Designing a minibinder for tubulin-specific chaperone A

How does a small protein hold on to a helical surface crowded with both kinds of charge? This site on tubulin-specific chaperone A from Parachela mixes lysines and arginines with glutamates and scattered nonpolar side chains. A partner must accommodate those charges while fitting closely enough to exclude water.

The target sequence, possibly a single domain: MADPRLRNLKVKTGVVKRLYREKISYEKELEKERQKLTSMRQKGEDEYRVKKQEEVVQECLMMIPNCKIRLNNSWTDLKTSVEAEPGFSNTEEYQEAKKVLNEVEPNLR

The starting binder, 88 residues long: SEAEAEVAALQGEVDALDNFPVNSLKDLNKLLKKAKGMLKKVKAAKKAAKSQKDKDMYAKLIRQVKRLIRRVKGFIKEAEEFEASEAQ

The predicted pose of the binder on its target:
Amino acid sequence: MADPRLRNLKVKTGVVKRLYREKISYEKELEKERQKLTSMRQKGEDEYRVKKQEEVVQECLMMIPNCKIRLNNSWTDLKTSVEAEPGFSNTEEYQEAKKVLNEVEPNLR
Amino acid sequence: SEAEAEVAALQGEVDALDNFPVNSLKDLNKLLKKAKGMLKKVKAAKKAAKSQKDKDMYAKLIRQVKRLIRRVKGFIKEAEEFEASEAQ
């Protein structure tokens, strides 16, 4: 019953939203672990403990580039679909897609 | 050592969860339950570990499982939001 192109916009919008939330969660984890590392250094915790926390921070750092690539790809894919379907501009699916594109765009880089 | 062998076995179980087939929201909820069970299991193993070196091995695996749980919850939220919009 629903137009497949509108369903496609809705699916792609959902993917972008999930990946955006995921990127934010990794960035929050990284910030938390960096603050812990700074605190450990200020308290003079032993070298082994500091080194282990440095490894945790590195784990967090390694997760963000892949997530950023996936978010960029999904955002670009959604944008292309929106631009291919200007005739749907009055639909809720199209308007939500545009809203999400605009919300996420500043965080792509 | 005994701890290294246990960590390797648990790592295998965690890797199997990454390959768990997902075709529906039901599958996602099943995977979430399995991942939470794994988290509890690895946390118990860490608590029982006798050395800090062993505890650190389990801690790394715990972080992997927690990140898996977070990802699965993200997929569940996406699926639930999609289904809610379909019901309108």

Nothing here is measured in a lab: every structure and effect comes from computational prediction. Each mutant adds one substitution to the baseline, the best design so far.

1. What is the effect of E4K on binding? Neutral, by prediction. Neither glutamate nor lysine keeps a steady target contact from this spot on the binder's first helix, which probably explains why reversing the charge matters so little. The baseline stays.

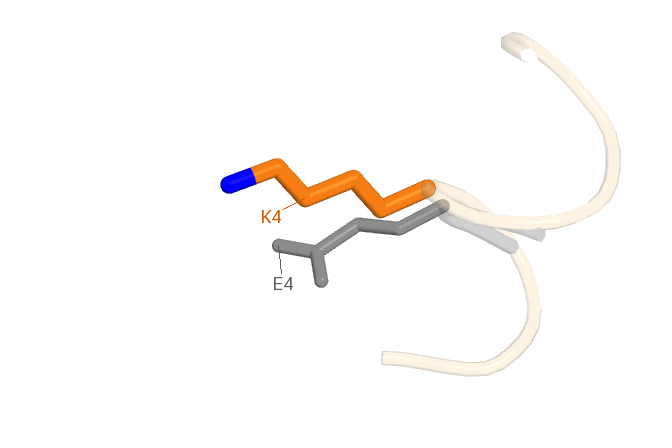
E4K, with no target residue close enough to draw; close-ups show old side chains in gray, new ones in orange and target residues in blue. These views use one predicted model apiece and draw its polar contacts as dashes; only those that persist from model to model count as bonds in the text.

2. Would a K60Y mutant lose its grip on the target? Yes, the predicted loss is large. The binder's K60, on the third helix, only grazes target E59, yet with tyrosine no reliable complex emerges. Lost charge attraction or the bulky ring could be responsible, and lysine stays.

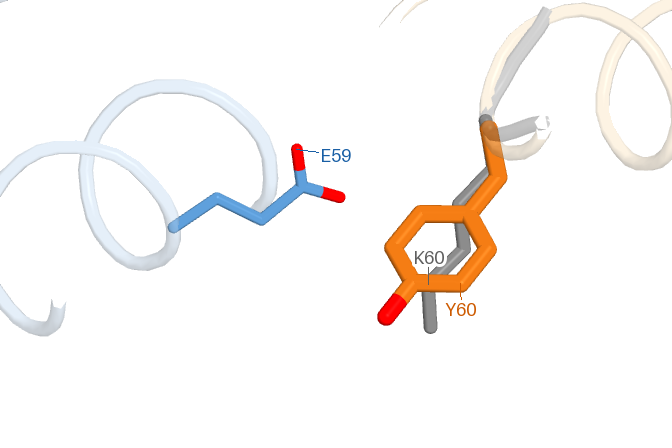
K60Y overlaid on the earlier pose, beside target E59.

3. Is Q52V worth making? Probably not, as binding is predicted to fall sharply. Q52, also on the binder's third helix, brushes target Y48 and R49, while the valine mutant finds no convincing placement. Such light contacts do not explain the loss, though valine's poor fit in helices may contribute.

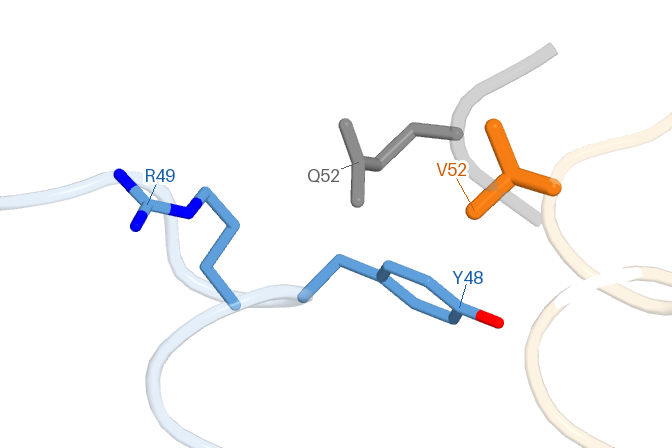
Q52V with target Y48 and R49.

4. What does E78Q do to binding? It improves it, in the prediction. The binder's third-helix E78 lies against target G14, V15 and R18, forming a salt bridge with the arginine. Glutamine keeps that packing and hydrogen-bonds to R18 instead. A neutral amide plausibly costs less to bury beside glycine and valine than a charged carboxylate does. E78Q joins the baseline.

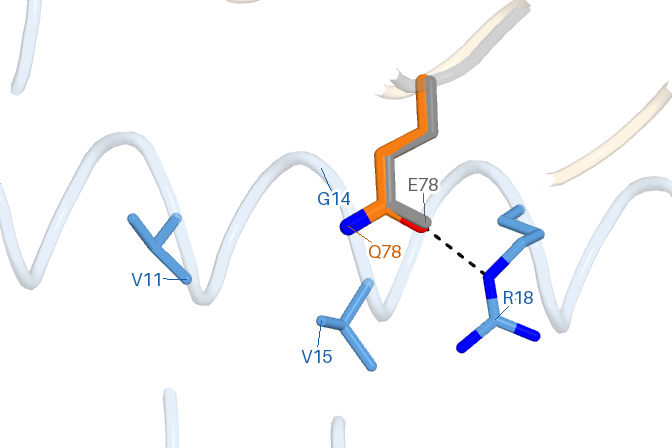
E78Q among target V11, G14, V15 and R18.

5. Would D56Q loosen the binder's hold? Yes, it is expected to loosen greatly. D56, on the binder's third helix, hydrogen-bonds to target Y48 and rests against target K52. With glutamine, the model cannot settle on a complex. An amide can still hydrogen-bond, so aspartate's charge or shorter reach may be what counts.

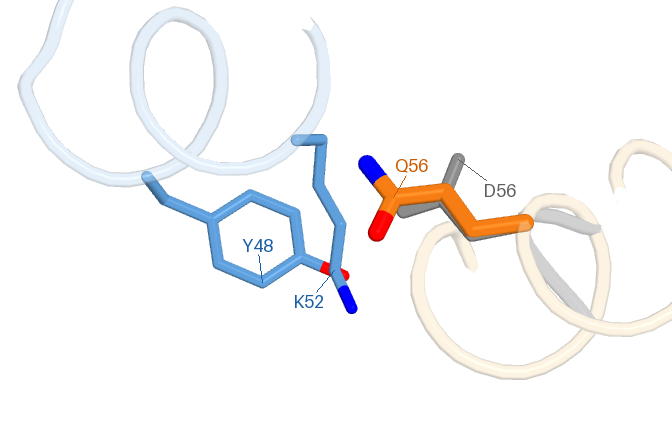
D56Q overlaid on the earlier pose, with target Y48 and K52.

6. Is D56Y worth a try? Probably not; a steep drop in binding is predicted. Tyrosine puts a large, neutral ring where aspartate meets target Y48 and K52, and again no dependable pose results. Like glutamine, it changes both size and charge, so the two causes cannot be separated.

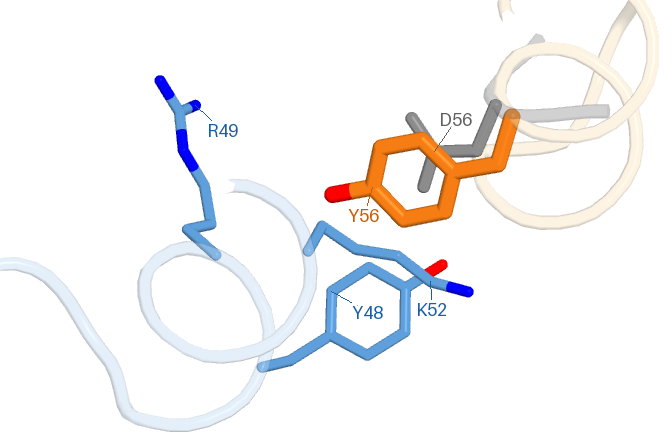
D56Y overlaid on the earlier pose, with target Y48, R49 and K52.

7. How does K53L affect binding? Very negatively, by prediction. The binder's K53, on the third helix, makes only glancing contact with target Y48, but the leucine mutant has no well-defined docking position. The contacts leave this unexplained, and lysine stays.

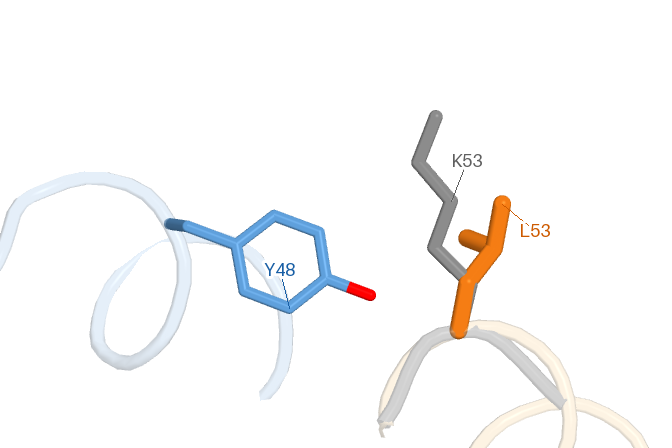
K53L overlaid on the earlier pose, near target Y48.

8. Would F82V weaken the grip? Yes, a weaker grip is predicted. Near the end of the binder's third helix, F82 covers target R7, K10 and V11. Valine scarcely reaches them, and the salt bridge from binder E86 to target K10 disappears. The ring seems suited to lying across valine and the carbon stems of two basic residues, so it stays.

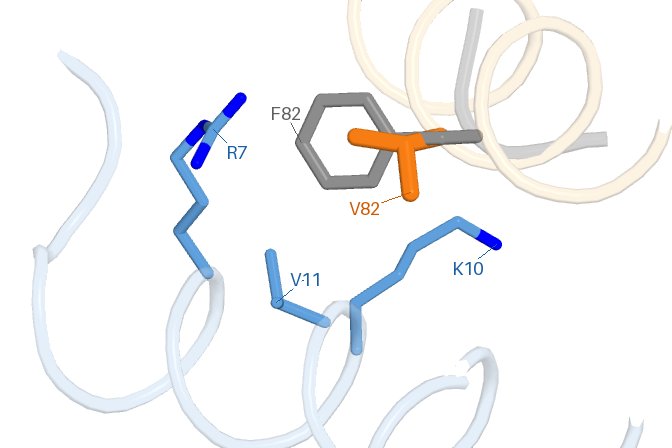
F82V against target R7, K10 and V11.

9. Does R63M pay off? Probably not, since predicted binding falls heavily. R63, midway along the binder's third helix, packs against target V56 and pairs with target E59. The methionine mutant yields no trustworthy complex. Methionine offers a long nonpolar chain but no charge, which suggests that the salt bridge matters.

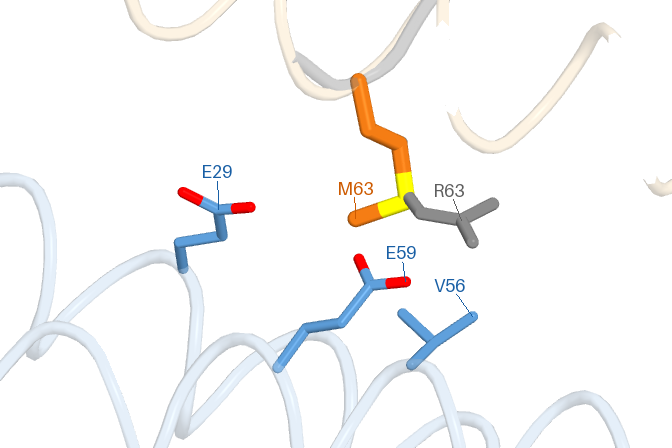
R63M overlaid on the earlier pose, with target E29, V56 and E59.

10. What is the effect of F82W? Strongly negative, in the model. Tryptophan keeps phenylalanine's contacts with target R7 and K10 but misses V11, and binder Q78 loses its packing on target V15. The larger ring apparently sits differently and disturbs the neighboring fit.

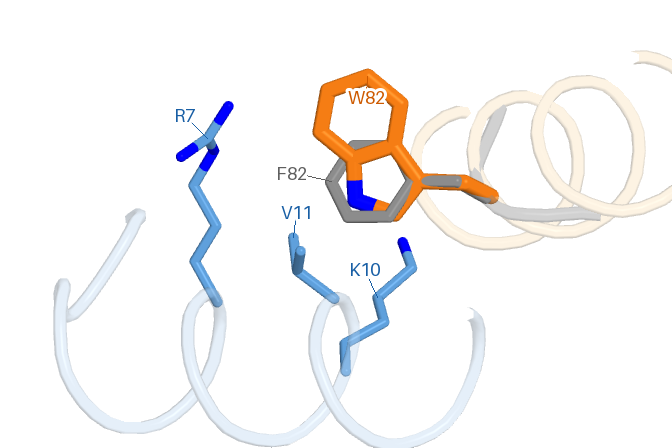
F82W against target R7, K10 and V11.

11. Would K77R cost the binder any grip? No, its predicted grip stays about the same. The binder's third-helix K77 leans on target R21, bringing two positive charges together. Arginine preserves both the packing and the like-charge pairing, so little changes and lysine remains.

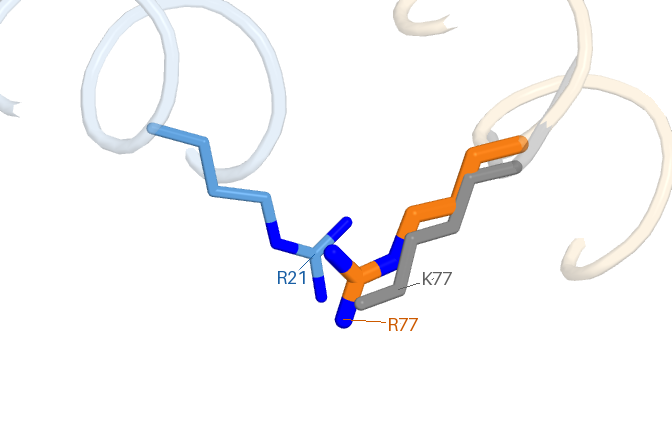
K77R beside target R21.

12. Is S85A worthwhile? Probably, yes: a gain in binding is predicted. At the tip of the binder's third helix, serine's hydrogen bond to target K10 gives way to alanine packing on that residue. Elsewhere, binder D18 gains salt bridges to target R18 and R70, and binder V22, in a loop, meets target V11, while binder K60 leaves target E59. Alanine favors helices and may help the binder settle into this broader interface. S85A joins E78Q in the baseline.

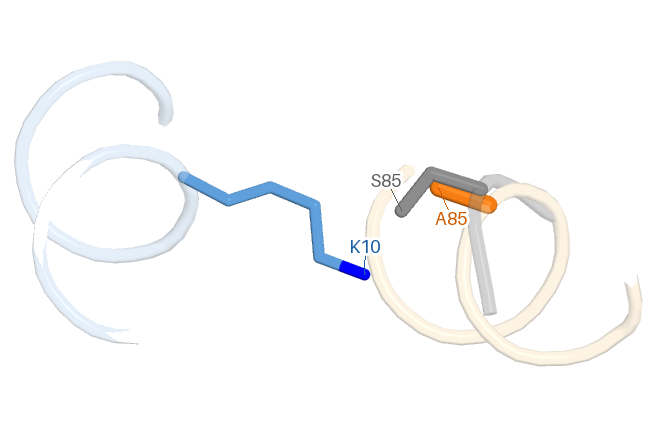
S85A next to target K10.

13. What does G74L do to binding? It lowers it, by prediction. G74, on the binder's third helix, just skims target R18. Leucine reaches target R21 and E22, and binder R70 gains a hydrogen bond to target S25. However, binder D18 loses both salt bridges and binder V22 leaves target V11. The added bulk may tilt the binder away from those contacts.

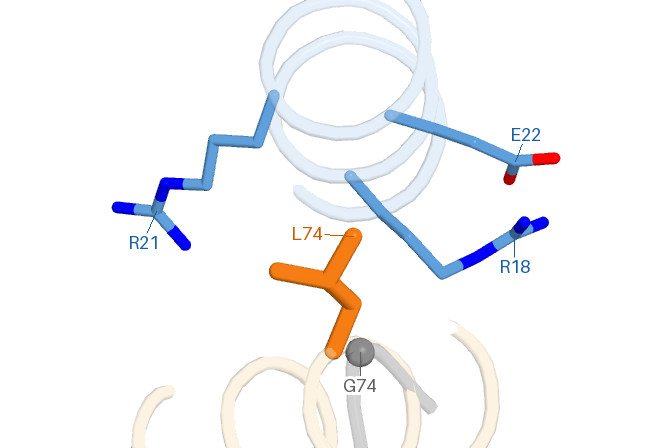
G74L with target R18, R21 and E22.

14. Would a D18E mutant lose its hold? Yes, its predicted hold weakens markedly. From the binder's first helix, aspartate bridges target R18 and R70, whereas glutamate makes no lasting contact. Packing also disappears between binder V22 and target V11, binder Q52 and target Y48, and binder R67 and target E59. Since the charge is unchanged, side-chain geometry is the likely issue.

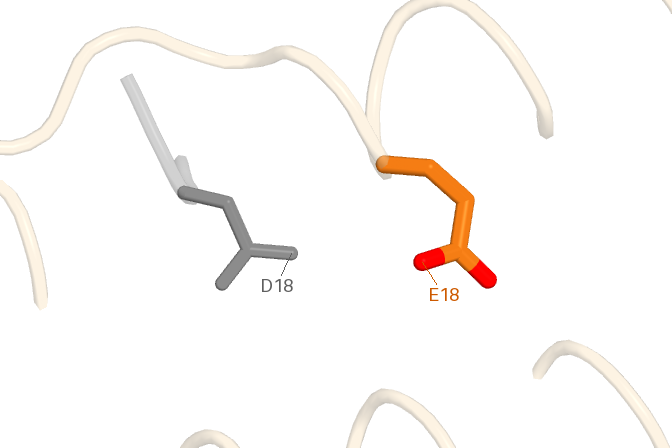
D18E with the old binder overlaid on the new pose and no target residue close enough to draw.

15. Is D56G worth making? Probably not, with a large fall in binding predicted. In this baseline, the binder's D56 hydrogen-bonds to target Y48 and both packs and forms a salt bridge with target K52. The glycine mutant cannot be placed with confidence. Larger and smaller replacements all do poorly, pointing to a need for the carboxylate they all lack.

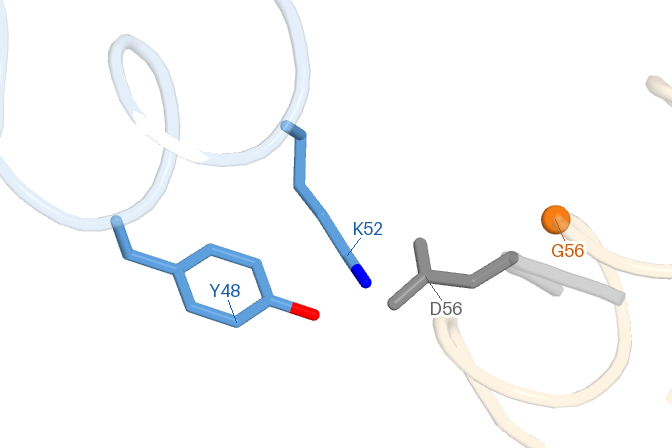
D56G overlaid on the earlier pose, with target Y48 and K52.

16. How does D15N affect binding? Hardly at all, by prediction. Although it lies about one helical turn from the binder's D18, position 15 has no consistent target contact as either aspartate or asparagine. Its charge seems dispensable, and the baseline is unchanged.

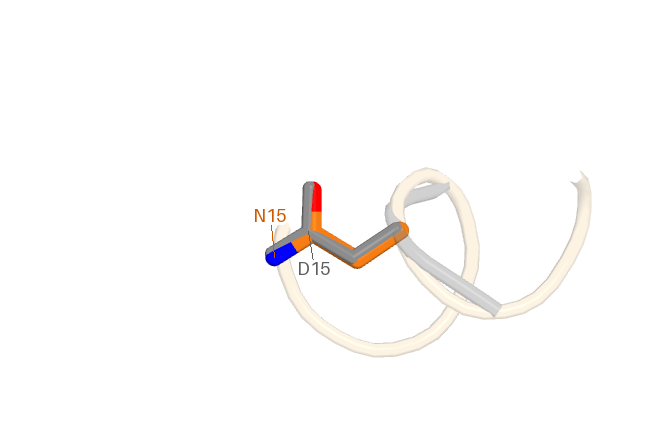
D15N, with no target residue close enough to draw.

17. Would F82L loosen the grip? Yes, and by a wide predicted margin. Leucine keeps phenylalanine's packing on target K10 and V11 but loses R7. Binder D18's salt bridges and binder V22's contact with target V11 go too. Of the four side chains tried here, only phenylalanine packs fully against all three target residues, suggesting that shape matters beyond being nonpolar.

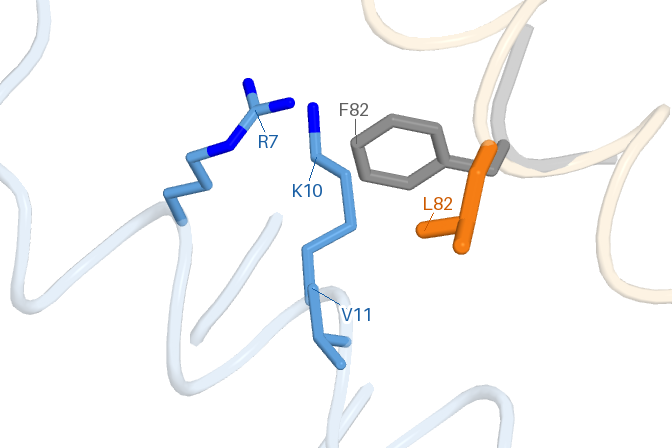
F82L against target R7, K10 and V11.

18. Does G74F pay off? Probably not; binding is predicted to decline. Where glycine only grazes target R18, phenylalanine spreads over target R18, R21, E22 and S25, and binder R70 also packs on S25. As with leucine, binder D18 and V22 lose their contacts. The local gains apparently fail to repay those losses, so glycine stays.

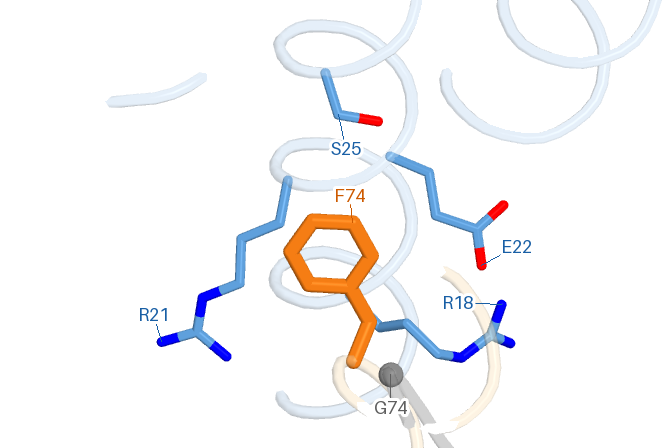
G74F with target R18, R21, E22 and S25.

19. What is the effect of K77I? Essentially none is predicted. Isoleucine removes the like-charge pairing with target R21 but also gives up most of lysine's packing there. The two changes may cancel, or the position may simply matter little. Lysine stays.

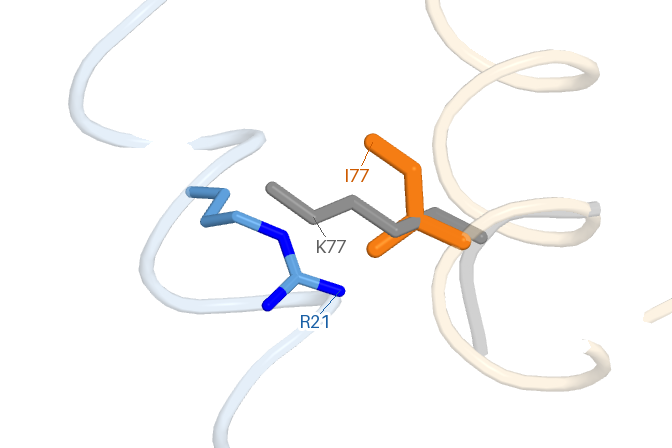
K77I beside target R21.

The best design overall carries E78Q and S85A. Its predicted binding is far better than the starting binder's, and its interface is modelled with confidence.

Its sequence: SEAEAEVAALQGEVDALDNFPVNSLKDLNKLLKKAKGMLKKVKAAKKAAKSQKDKDMYAKLIRQVKRLIRRVKGFIKQAEEFEAAEAQ

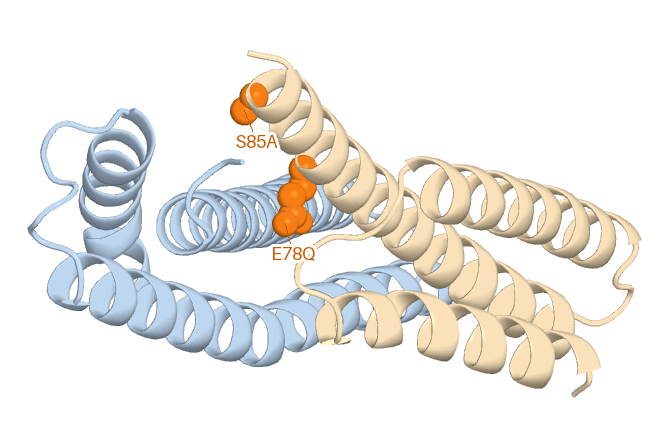
The final complex, with the target in pale blue, the binder in pale orange and the side chains that differ from the start as orange spheres.

What does this target want from a binder? The predictions favor a long helix whose chemistry changes along its length. At one end, they favor aspartate at binder position 56 against target Y48 and K52, with Q52, K53 and K60 retained nearby despite their light contacts. In the middle, they favor arginine at 63 facing target E59. Binder R67, R70 and R71 also pair with target glutamates, though their importance is untested.

Farther along, the predictions favor glycine at binder position 74, a neutral amide at 78, phenylalanine at 82 and alanine at 85. On the first helix, they favor the short reach of aspartate at 18 toward target R18 and R70. Binder positions 4, 15 and 77 tolerate the substitutions tried. The changes to avoid are removing the charge at 56 or 63, adding bulk at 74, lengthening the acid at 18, and swapping F82 for a side chain that covers its patch less completely.